The binder covers a patch of an AAA domain-containing protein from Micrococcaceae, where an exposed loop lies beside helices bearing both hydrophobic and charged side chains. The binder, a minibinder of 80 residues, meets this surface with its second and third helices.

Target sequence: MIETKEHPTDDPEAVLSWAPIDLTSVLNGTYTVQPPTYMLRTDSVALLYPAKVHGVHGESESGKSMLMHAVAAQELQSGRDVLFIDFESDQGTVGNRLLMLGASADNIQRHLNYVRPDCNPFAITEEGQAWRGMLSRRFSLAVIDGVTEAFSVFGVKSIDNDEVTAWGRMVPRQIAERTGAAVVVIDHVTKDTEGRSRFAIGAQAKMSYLTGASYSVEVIQPLGVGMAGKLAIRIGKDRPGLVRPHGGTWRKSDRTQEIAVALIDSTDRKTIRYTLVPPREAIDGKDTTKLDRAMDDVAQAIQDHSGAPTFRSINAVVRGGQELIREAITALEADGYLRIENGPNKSKLHHLLKPYPDTDTPSLQIAV

Starting binder: MDARTILFQMKIKLEILKELAKDNDKSGGGNSMVILLIMSEISDLFLDFEEFNDDASDEDQEIFKEIDKEFNEIQKEFRR

Here is the predicted structure of the unmutated complex.
Amino acid sequence: MIETKEHPTDDPEAVLSWAPIDLTSVLNGTYTVQPPTYMLRTDSVALLYPAKVHGVHGESESGKSMLMHAVAAQELQSGRDVLFIDFESDQGTVGNRLLMLGASADNIQRHLNYVRPDCNPFAITEEGQAWRGMLSRRFSLAVIDGVTEAFSVFGVKSIDNDEVTAWGRMVPRQIAERTGAAVVVIDHVTKDTEGRSRFAIGAQAKMSYLTGASYSVEVIQPLGVGMAGKLAIRIGKDRPGLVRPHGGTWRKSDRTQEIAVALIDSTDRKTIRYTLVPPREAIDGKDTTKLDRAMDDVAQAIQDHSGAPTFRSINAVVRGGQELIREAITALEADGYLRIENGPNKSKLHHLLKPYPDTDTPSLQIAV
Amino acid sequence: MDARTILFQMKIKLEILKELAKDNDKSGGGNSMVILLIMSEISDLFLDFEEFNDDASDEDQEIFKEIDKEFNEIQKEFRR
């Protein structure tokens, strides 16, 4: 054993990462995960975790930069410091947009830390010193816009998963850990003619350095001068798991849920109004929650029935109209949870093949 | 981690960095990303040492100055 100092009760932090952690607070229920704090919906649900790395991705021109400029403007008007690492635009465009979004010139001057890097700072003494000076400060929000150009500046080969993962550790993770910021890495994804489960080059490695949540941005109504734009924000991976419960219905094709709609109103020449509202499904009362409950109820009705029930027998015990119940049966059959057999006199007999929901098969996230 | 341990780790990484830089010229840049990763790790250790700067002994501060100088020299060679 190499030397030890004898103060075991004075170590509330795991200074030795191989030493066992005291689990008392977990076991007595007083331990809490640090909650999401920034990027608030109108119902006070926050999307960004302090000191964690988030991804925001989507097609070019989907409004990702505008969205993060709007979030930055809110932080600036709250008197909090923002780091903005810009590979995509310039100080005039960003500064004017922040003013239009309602950040005062005084708050921008006092609280915005705007950087336009053109080099990897670790190989250049003076740039490394500037990097370390930046990381010695506290920020509520740090935005890196955008990752593809950042890779070029840092010399990262985007097709090399090890290099992408290393960059994630060198840059966004260090910013989050050292400054306490919620870090957002913007990915302006280009279309891949061969895209299947991996839409963007290096997507799996980009997910590896996220410690908070991944978000995709989709256009509902276009942004632009004189326009009232709407963006759907969808949550994918959520490592702490405190944001995803506030999302809408699960979309199987990309394993996401709508978490918010961003309203970005540029109809006035001098102002841009930004509002982040709850998912459309929660607001307008869409039947997706009803379908999920109907699927649960139908599966339970089949399981409880003596023998394989007919549709009439299912309909007699399951809440909802016949159309909803038929839709639930169709979804369960398509997903392999039930089989329909022809019975006597044109009846249809419903057999549950496996439990619904299937609690024995864990869901996969997009980055797996 | 205390100041002396931080300095020891910096020294180890500097020696690894010197060897990788030698091989990088022979390989036509094949080590460039690993070199940048180790440089970023040394940069992170500089931040750790700065947290102890006021409490570091005079000897430790002199060792740090020597490490800083050596790191600068390696950075200059890499940029060539």

All structures and changes in binding here come from computation, and none has been measured in a laboratory. Each candidate carries replacements in the binder and is compared with the template, the best design up to that point.

## Candidate 1: Asp44Glu

Asp44, in helix 2, forms a salt bridge and a backbone hydrogen bond with target Arg178. Imagine a binder differing only by Asp44Glu: how would its affinity compare?

Prediction: Higher affinity, and this becomes the template. Glu44 loses the salt bridge but keeps the backbone bond, and it packs against and hydrogen-bonds to target Gln174. Its extra reach probably makes this possible.

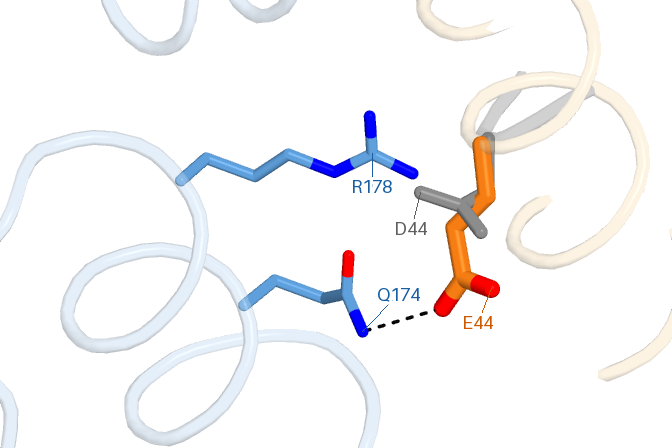
Asp44Glu near Gln174 and Arg178, with the old side chain gray, the new one orange and target residues blue. Here and below, any dashes link polar atoms that lie close in one sampled model; only those that persist from model to model count as bonds in the text.

## Candidate 2: Arg4Lys

Arg4, in helix 1, has no lasting contact with the target. Does Arg4Lys improve complementarity?

Prediction: No, binding is essentially unchanged, and the template stays. Lys4 preserves the charge and likewise finds no partner.

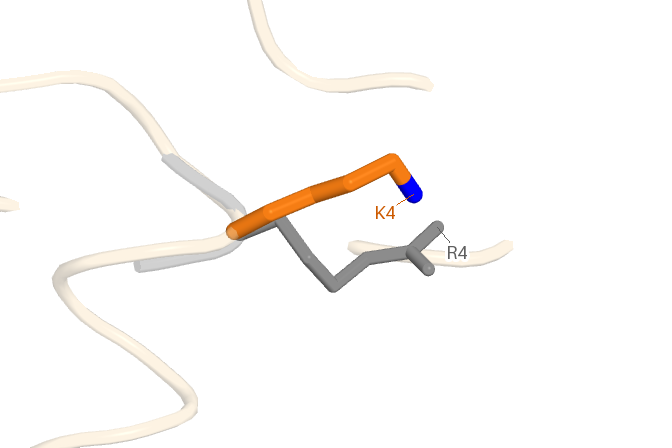
Arg4Lys, with the old binder laid onto the new pose and no target residue near enough to draw.

## Candidate 3: Met39His

Met39, in helix 2, rests against Phe122 and Ala123 of the target loop. Is Met39His affinity-enhancing, affinity-reducing or neutral?

Prediction: Strongly affinity-reducing, so it is dropped. The binder can no longer be placed reliably. A rigid, polar ring probably cannot follow this hydrophobic surface as flexible methionine does.

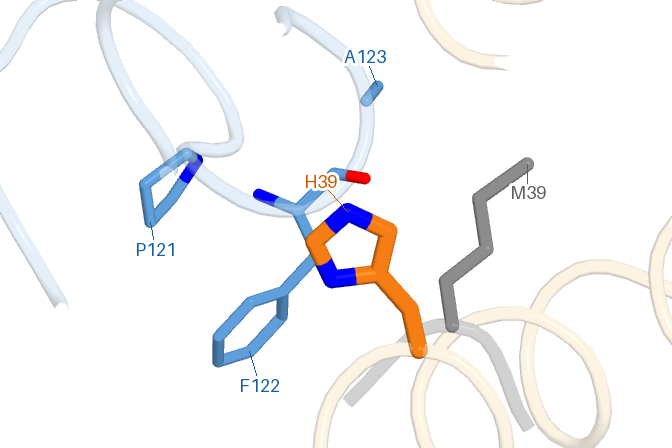
Met39His beside target Pro121, Phe122 and Ala123.

## Candidate 4: Ser43Gln and Glu44Ser

In helix 2, Ser43 touches target Phe122 and hydrogen-bonds to Arg132, while Glu44 engages target Gln174 and Arg178. How would affinity compare with Ser43Gln and Glu44Ser?

Prediction: Higher affinity, and both are carried forward. Gln43 keeps the Arg132 bond, adds one to the target's Phe122 backbone and lies against Gly128. Ser44 gives up Gln174 but adds hydrogen bonding to Arg178. The extended polar network may explain the gain, though neither replacement is tested alone.

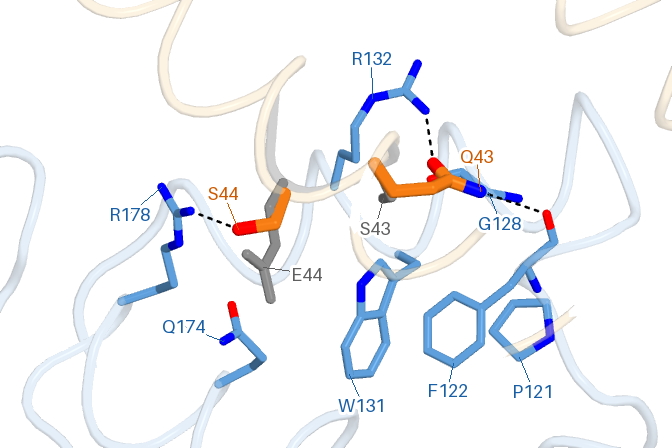
Ser43Gln and Glu44Ser among target Phe122, Gly128, Arg132, Gln174 and Arg178.

## Candidate 5: Gln75Lys and Arg79Thr

In helix 3, Gln75 hydrogen-bonds to target Thr125 and the Phe122 backbone. Arg79 bonds to the target's Ala123 backbone and covers Ile124, and both residues touch Ala123. Do Gln75Lys and Arg79Thr improve the fit?

Prediction: No, modelled binding worsens, and the template stays. Lys75 still bonds to Thr125, but both backbone bonds disappear, and Thr79 reaches only Ala123. Binder Gln43 also leaves target Gly128. A looser hold on the loop is the likely cost.

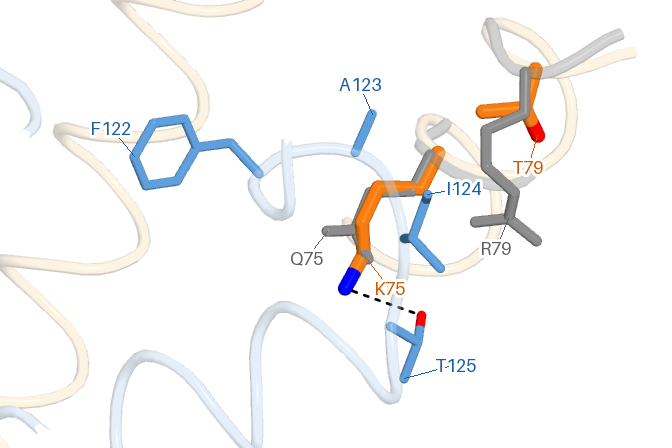
Gln75Lys and Arg79Thr along target Phe122, Ala123, Ile124 and Thr125.

## Candidate 6: Ile38Val and Asn72Thr

Ile38, in helix 2, makes no steady target contact, and Asn72, in helix 3, only grazes target Thr125. How should Ile38Val with Asn72Thr be classified?

Prediction: Affinity-enhancing, and the pair enters the template. Thr72 settles against Thr125, perhaps helped by its methyl group. Val38 remains off the interface, though an indirect contribution is possible.

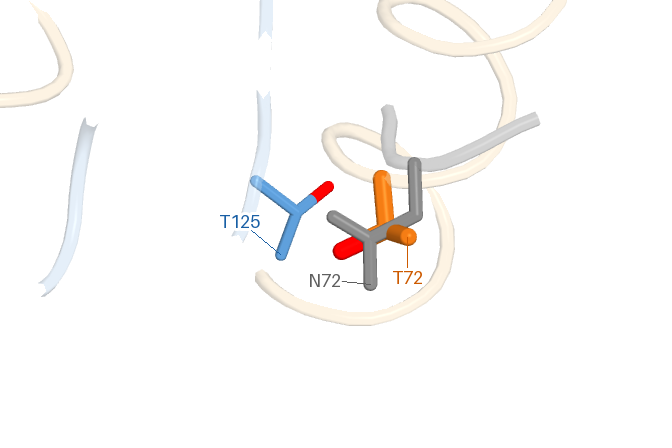
Asn72Thr next to target Thr125.

## Candidate 7: Ser40Tyr and Phe78His

Ser40, in helix 2, sits against target Phe122 and Met170, and Phe78, in helix 3, against target Ala123. What happens to affinity with Ser40Tyr and Phe78His?

Prediction: Much lower affinity, and neither is kept. Tyr40 adds a hydrogen bond to target Gln174, but His78 hardly reaches Ala123, and binder Leu36 and Arg79 lose packing on the loop. Tyrosine's bulk may push the binder away, or histidine may be too polar.

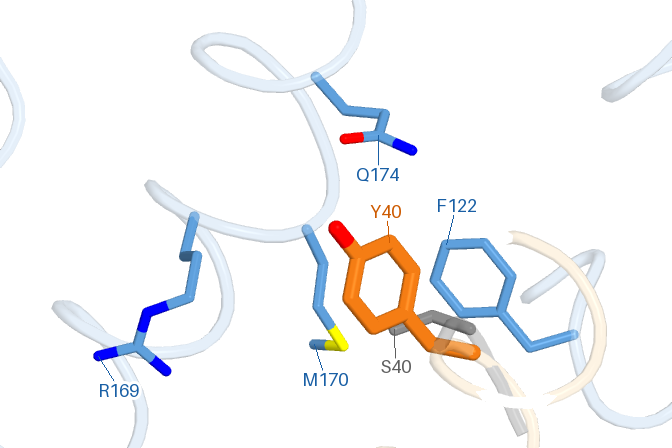
Ser40Tyr among target Phe122, Arg169, Met170 and Gln174.

## Candidate 8: Glu15Lys and Phe71Trp

Glu15, in helix 1, has no regular target partner, and Phe71, in helix 3, brushes target Phe122. Do Glu15Lys and Phe71Trp improve complementarity?

Prediction: No, binding is expected to worsen sharply, so the template stays. Neither new residue gains a firm contact. Binder Leu36, Gln43 and Leu47 gain packing, while Thr72, Phe78 and Arg79 lose it. The larger ring may displace helix 3, but the charge reversal could also matter.

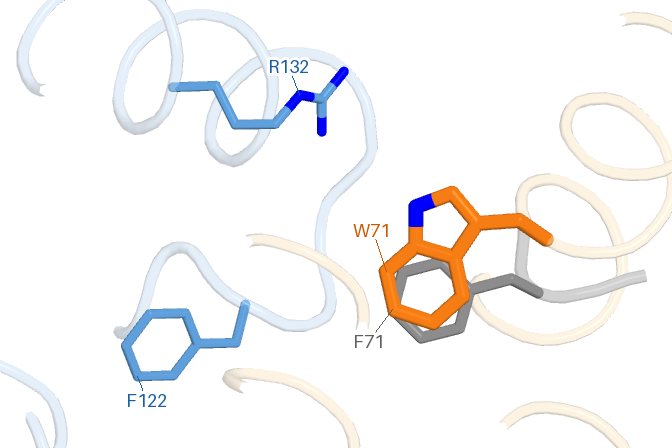
Phe71Trp near target Phe122 and Arg132.

## Candidate 9: Leu47Ala and Glu50Arg

In helix 2, Leu47 nestles against target Arg132, Leu135 and Arg178, and Glu50 forms a salt bridge with Arg132. Are Leu47Ala and Glu50Arg together enhancing, reducing or neutral?

Prediction: Strongly affinity-reducing, and both are discarded. Ala47 and Arg50 merely skim the target, and binder Ser44 loses a bond to Arg178. Lost hydrophobic packing and a positive charge facing Arg132 are both plausible causes.

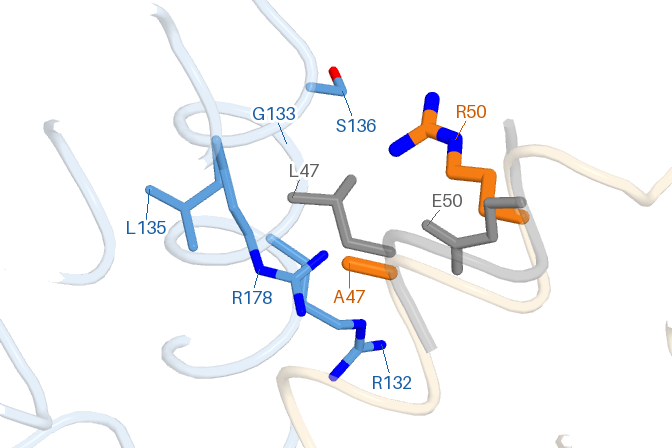
Leu47Ala and Glu50Arg facing target Arg132, Leu135, Ser136 and Arg178.

## Candidate 10: Leu36Asn and Thr72Asp

Leu36, in helix 2, leans on target Asn120, and Thr72 on target Thr125. How would a version with Leu36Asn and Thr72Asp compare?

Prediction: Far lower affinity, leaving the template in place. No dependable binding arrangement emerges. Both replacements trade nonpolar surface for groups that are costly to take out of water, which may be the reason.

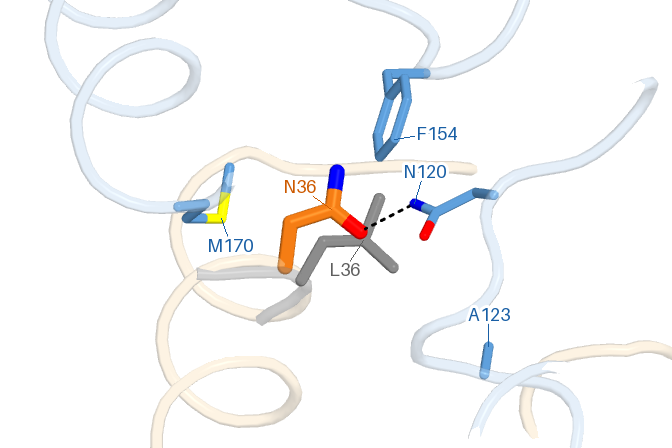
Leu36Asn among target Asn120, Ala123, Phe154 and Met170.

## Candidate 11: Gln75Leu

Gln75 touches target Ala123 and hydrogen-bonds to Thr125 and the Phe122 backbone. Does Gln75Leu improve the interface?

Prediction: No, binding stays about the same, and Gln75 is retained. Leu75 lies against target Ala123 and Ile124. Binder Leu36 and Gln43 gain packing, while Thr72, Phe78 and Arg79 lose some. Hydrophobic contact apparently can offset the missing hydrogen bonds.

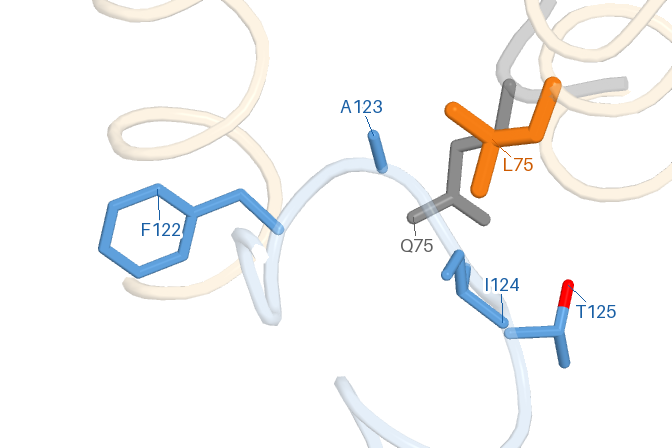
Gln75Leu beside target Phe122, Ala123, Ile124 and Thr125.

## Candidate 12: Met33Ile

Met33, in helix 2, spans target Val156 and Glu163. Which class does Met33Ile fall into?

Prediction: Affinity-reducing, so Met33 stays. Ile33 touches Glu163 but misses Val156, probably because the branched side chain has less reach.

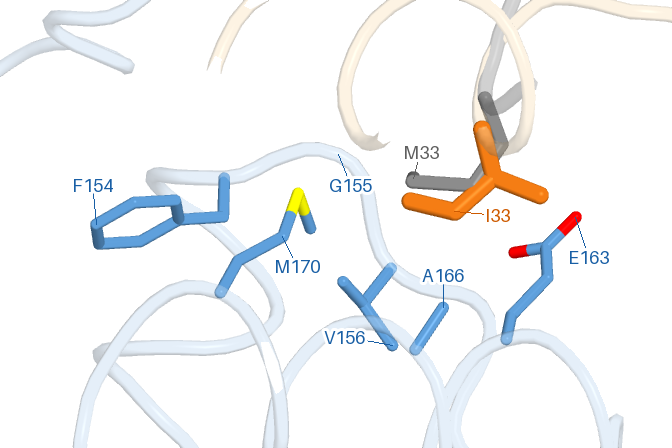
Met33Ile near target Phe154, Val156, Glu163 and Met170.

## Candidate 13: Ser40Ala and Phe71Trp

Ser40 contacts target Phe122 and Met170, while Phe71 lightly touches Phe122. Imagine Ser40Ala with Phe71Trp: how would affinity compare?

Prediction: Much lower affinity, and the pair is dropped. Ala40 keeps serine's contacts, Trp71 only grazes target Phe122 and Arg132, and binder Leu36, Phe78 and Arg79 lose loop packing. Tryptophan, shared with candidate 8, is the suspect, although it is never tested alone.

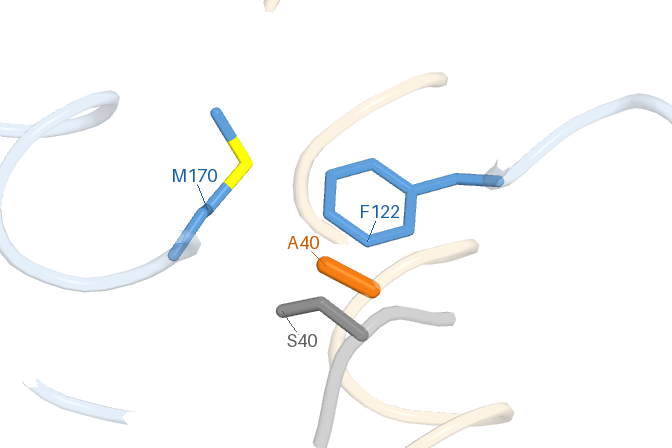
Ser40Ala against target Phe122 and Met170.

## Candidate 14: Phe46Tyr

Phe46, in helix 2, lies against target Arg132. Does Phe46Tyr improve complementarity?

Prediction: No, binding is roughly unchanged, and the template stays. Tyr46 makes the same contact, suggesting that the ring serves equally well with or without a hydroxyl.

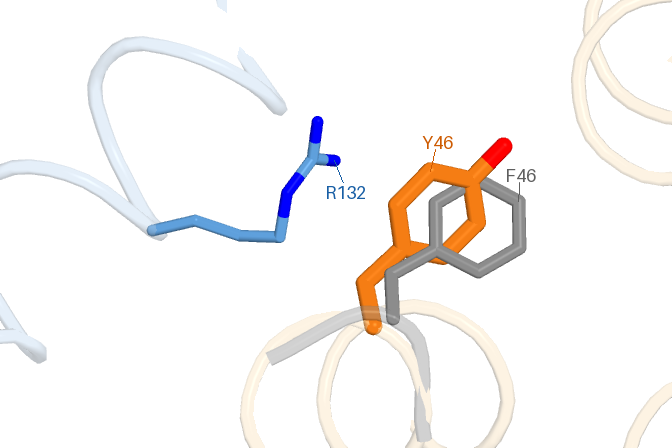
Phe46Tyr beside target Arg132.

## Candidate 15: Leu37Met and Glu51Leu

In helix 2, Leu37 touches target Arg169 and Met170, while Glu51 has no stable contact in this template. How should Leu37Met with Glu51Leu be classified?

Prediction: Affinity-enhancing, and both are adopted. Met37 lies against target Ala166 and Met170, and Leu51 skims Ser136 and Arg178. Binder Gln43 and Glu50 gain packing on target Phe122 and Arg132 respectively, while Thr72 leaves Thr125. Helix 2 may seat more snugly, through either replacement or both.

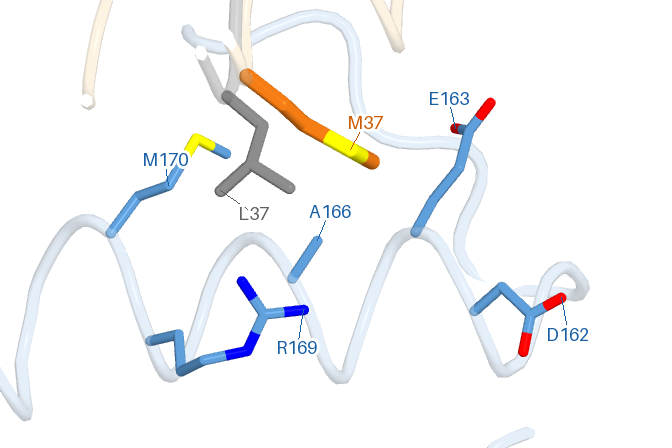
Leu37Met among target Glu163, Ala166, Arg169 and Met170.

## Candidate 16: Asp2Thr and Lys22Arg

Neither Asp2, in the binder's opening loop, nor Lys22, in helix 1, holds a target contact. How would Asp2Thr with Lys22Arg affect affinity?

Prediction: Comparable affinity, so neither is kept. Thr2 hydrogen-bonds to target Asp11, and Arg22 finds no partner. A bond from a flexible chain end probably adds little.

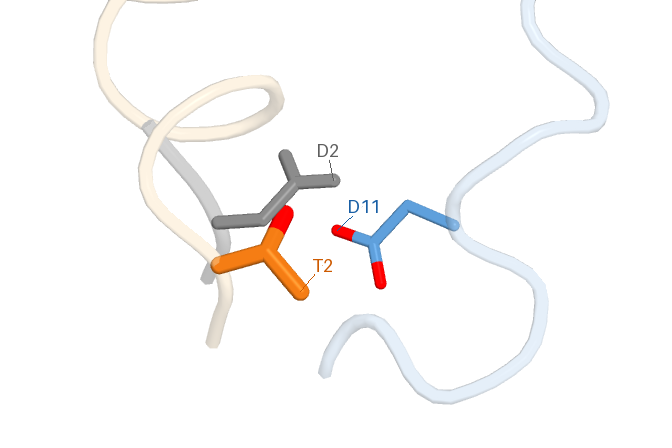
Asp2Thr near target Asp11.

## What the target favors

Candidate 15 is the best design overall, with a confidently modelled interface and far better predicted binding than the start. It carries Leu37Met, Ile38Val, Ser43Gln, Asp44Ser, Glu51Leu and Asn72Thr.

Final binder: MDARTILFQMKIKLEILKELAKDNDKSGGGNSMVILMVMSEIQSLFLDFELFNDDASDEDQEIFKEIDKEFTEIQKEFRR

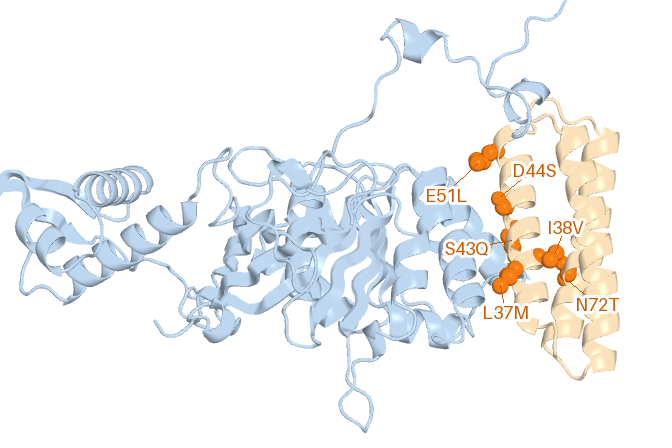
The final complex, with the target pale blue, the binder pale orange and side chains that differ from the start as orange spheres.

The predictions favor hydrophobic side chains along binder helix 2. Single replacements support methionine at 39, against target Phe122 and Ala123, and at 33, reaching target Val156. Paired replacements suggest leucine at 36 and 47, and methionine at 37 beside target Met170. Small serine fits at 40, and either phenylalanine or tyrosine at 46.

The target's arginines appear to suit polar and acidic partners: Gln43 and Glu50 for Arg132, Ser44 and Asp48 for Arg178. Helix 3 holds the target loop through Gln75, Phe78 and Arg79, with leucine tolerated at 75. The replacements tried near the binder's N-terminus make little predicted difference.

The predictions argue against histidine at 39 and isoleucine at 33. With less certainty, because the changes come in pairs, they also disfavor bulky rings at 40 and 71, polar residues at 36 and 78, short side chains at 47 and 79, and a positive charge at 50 facing target Arg132.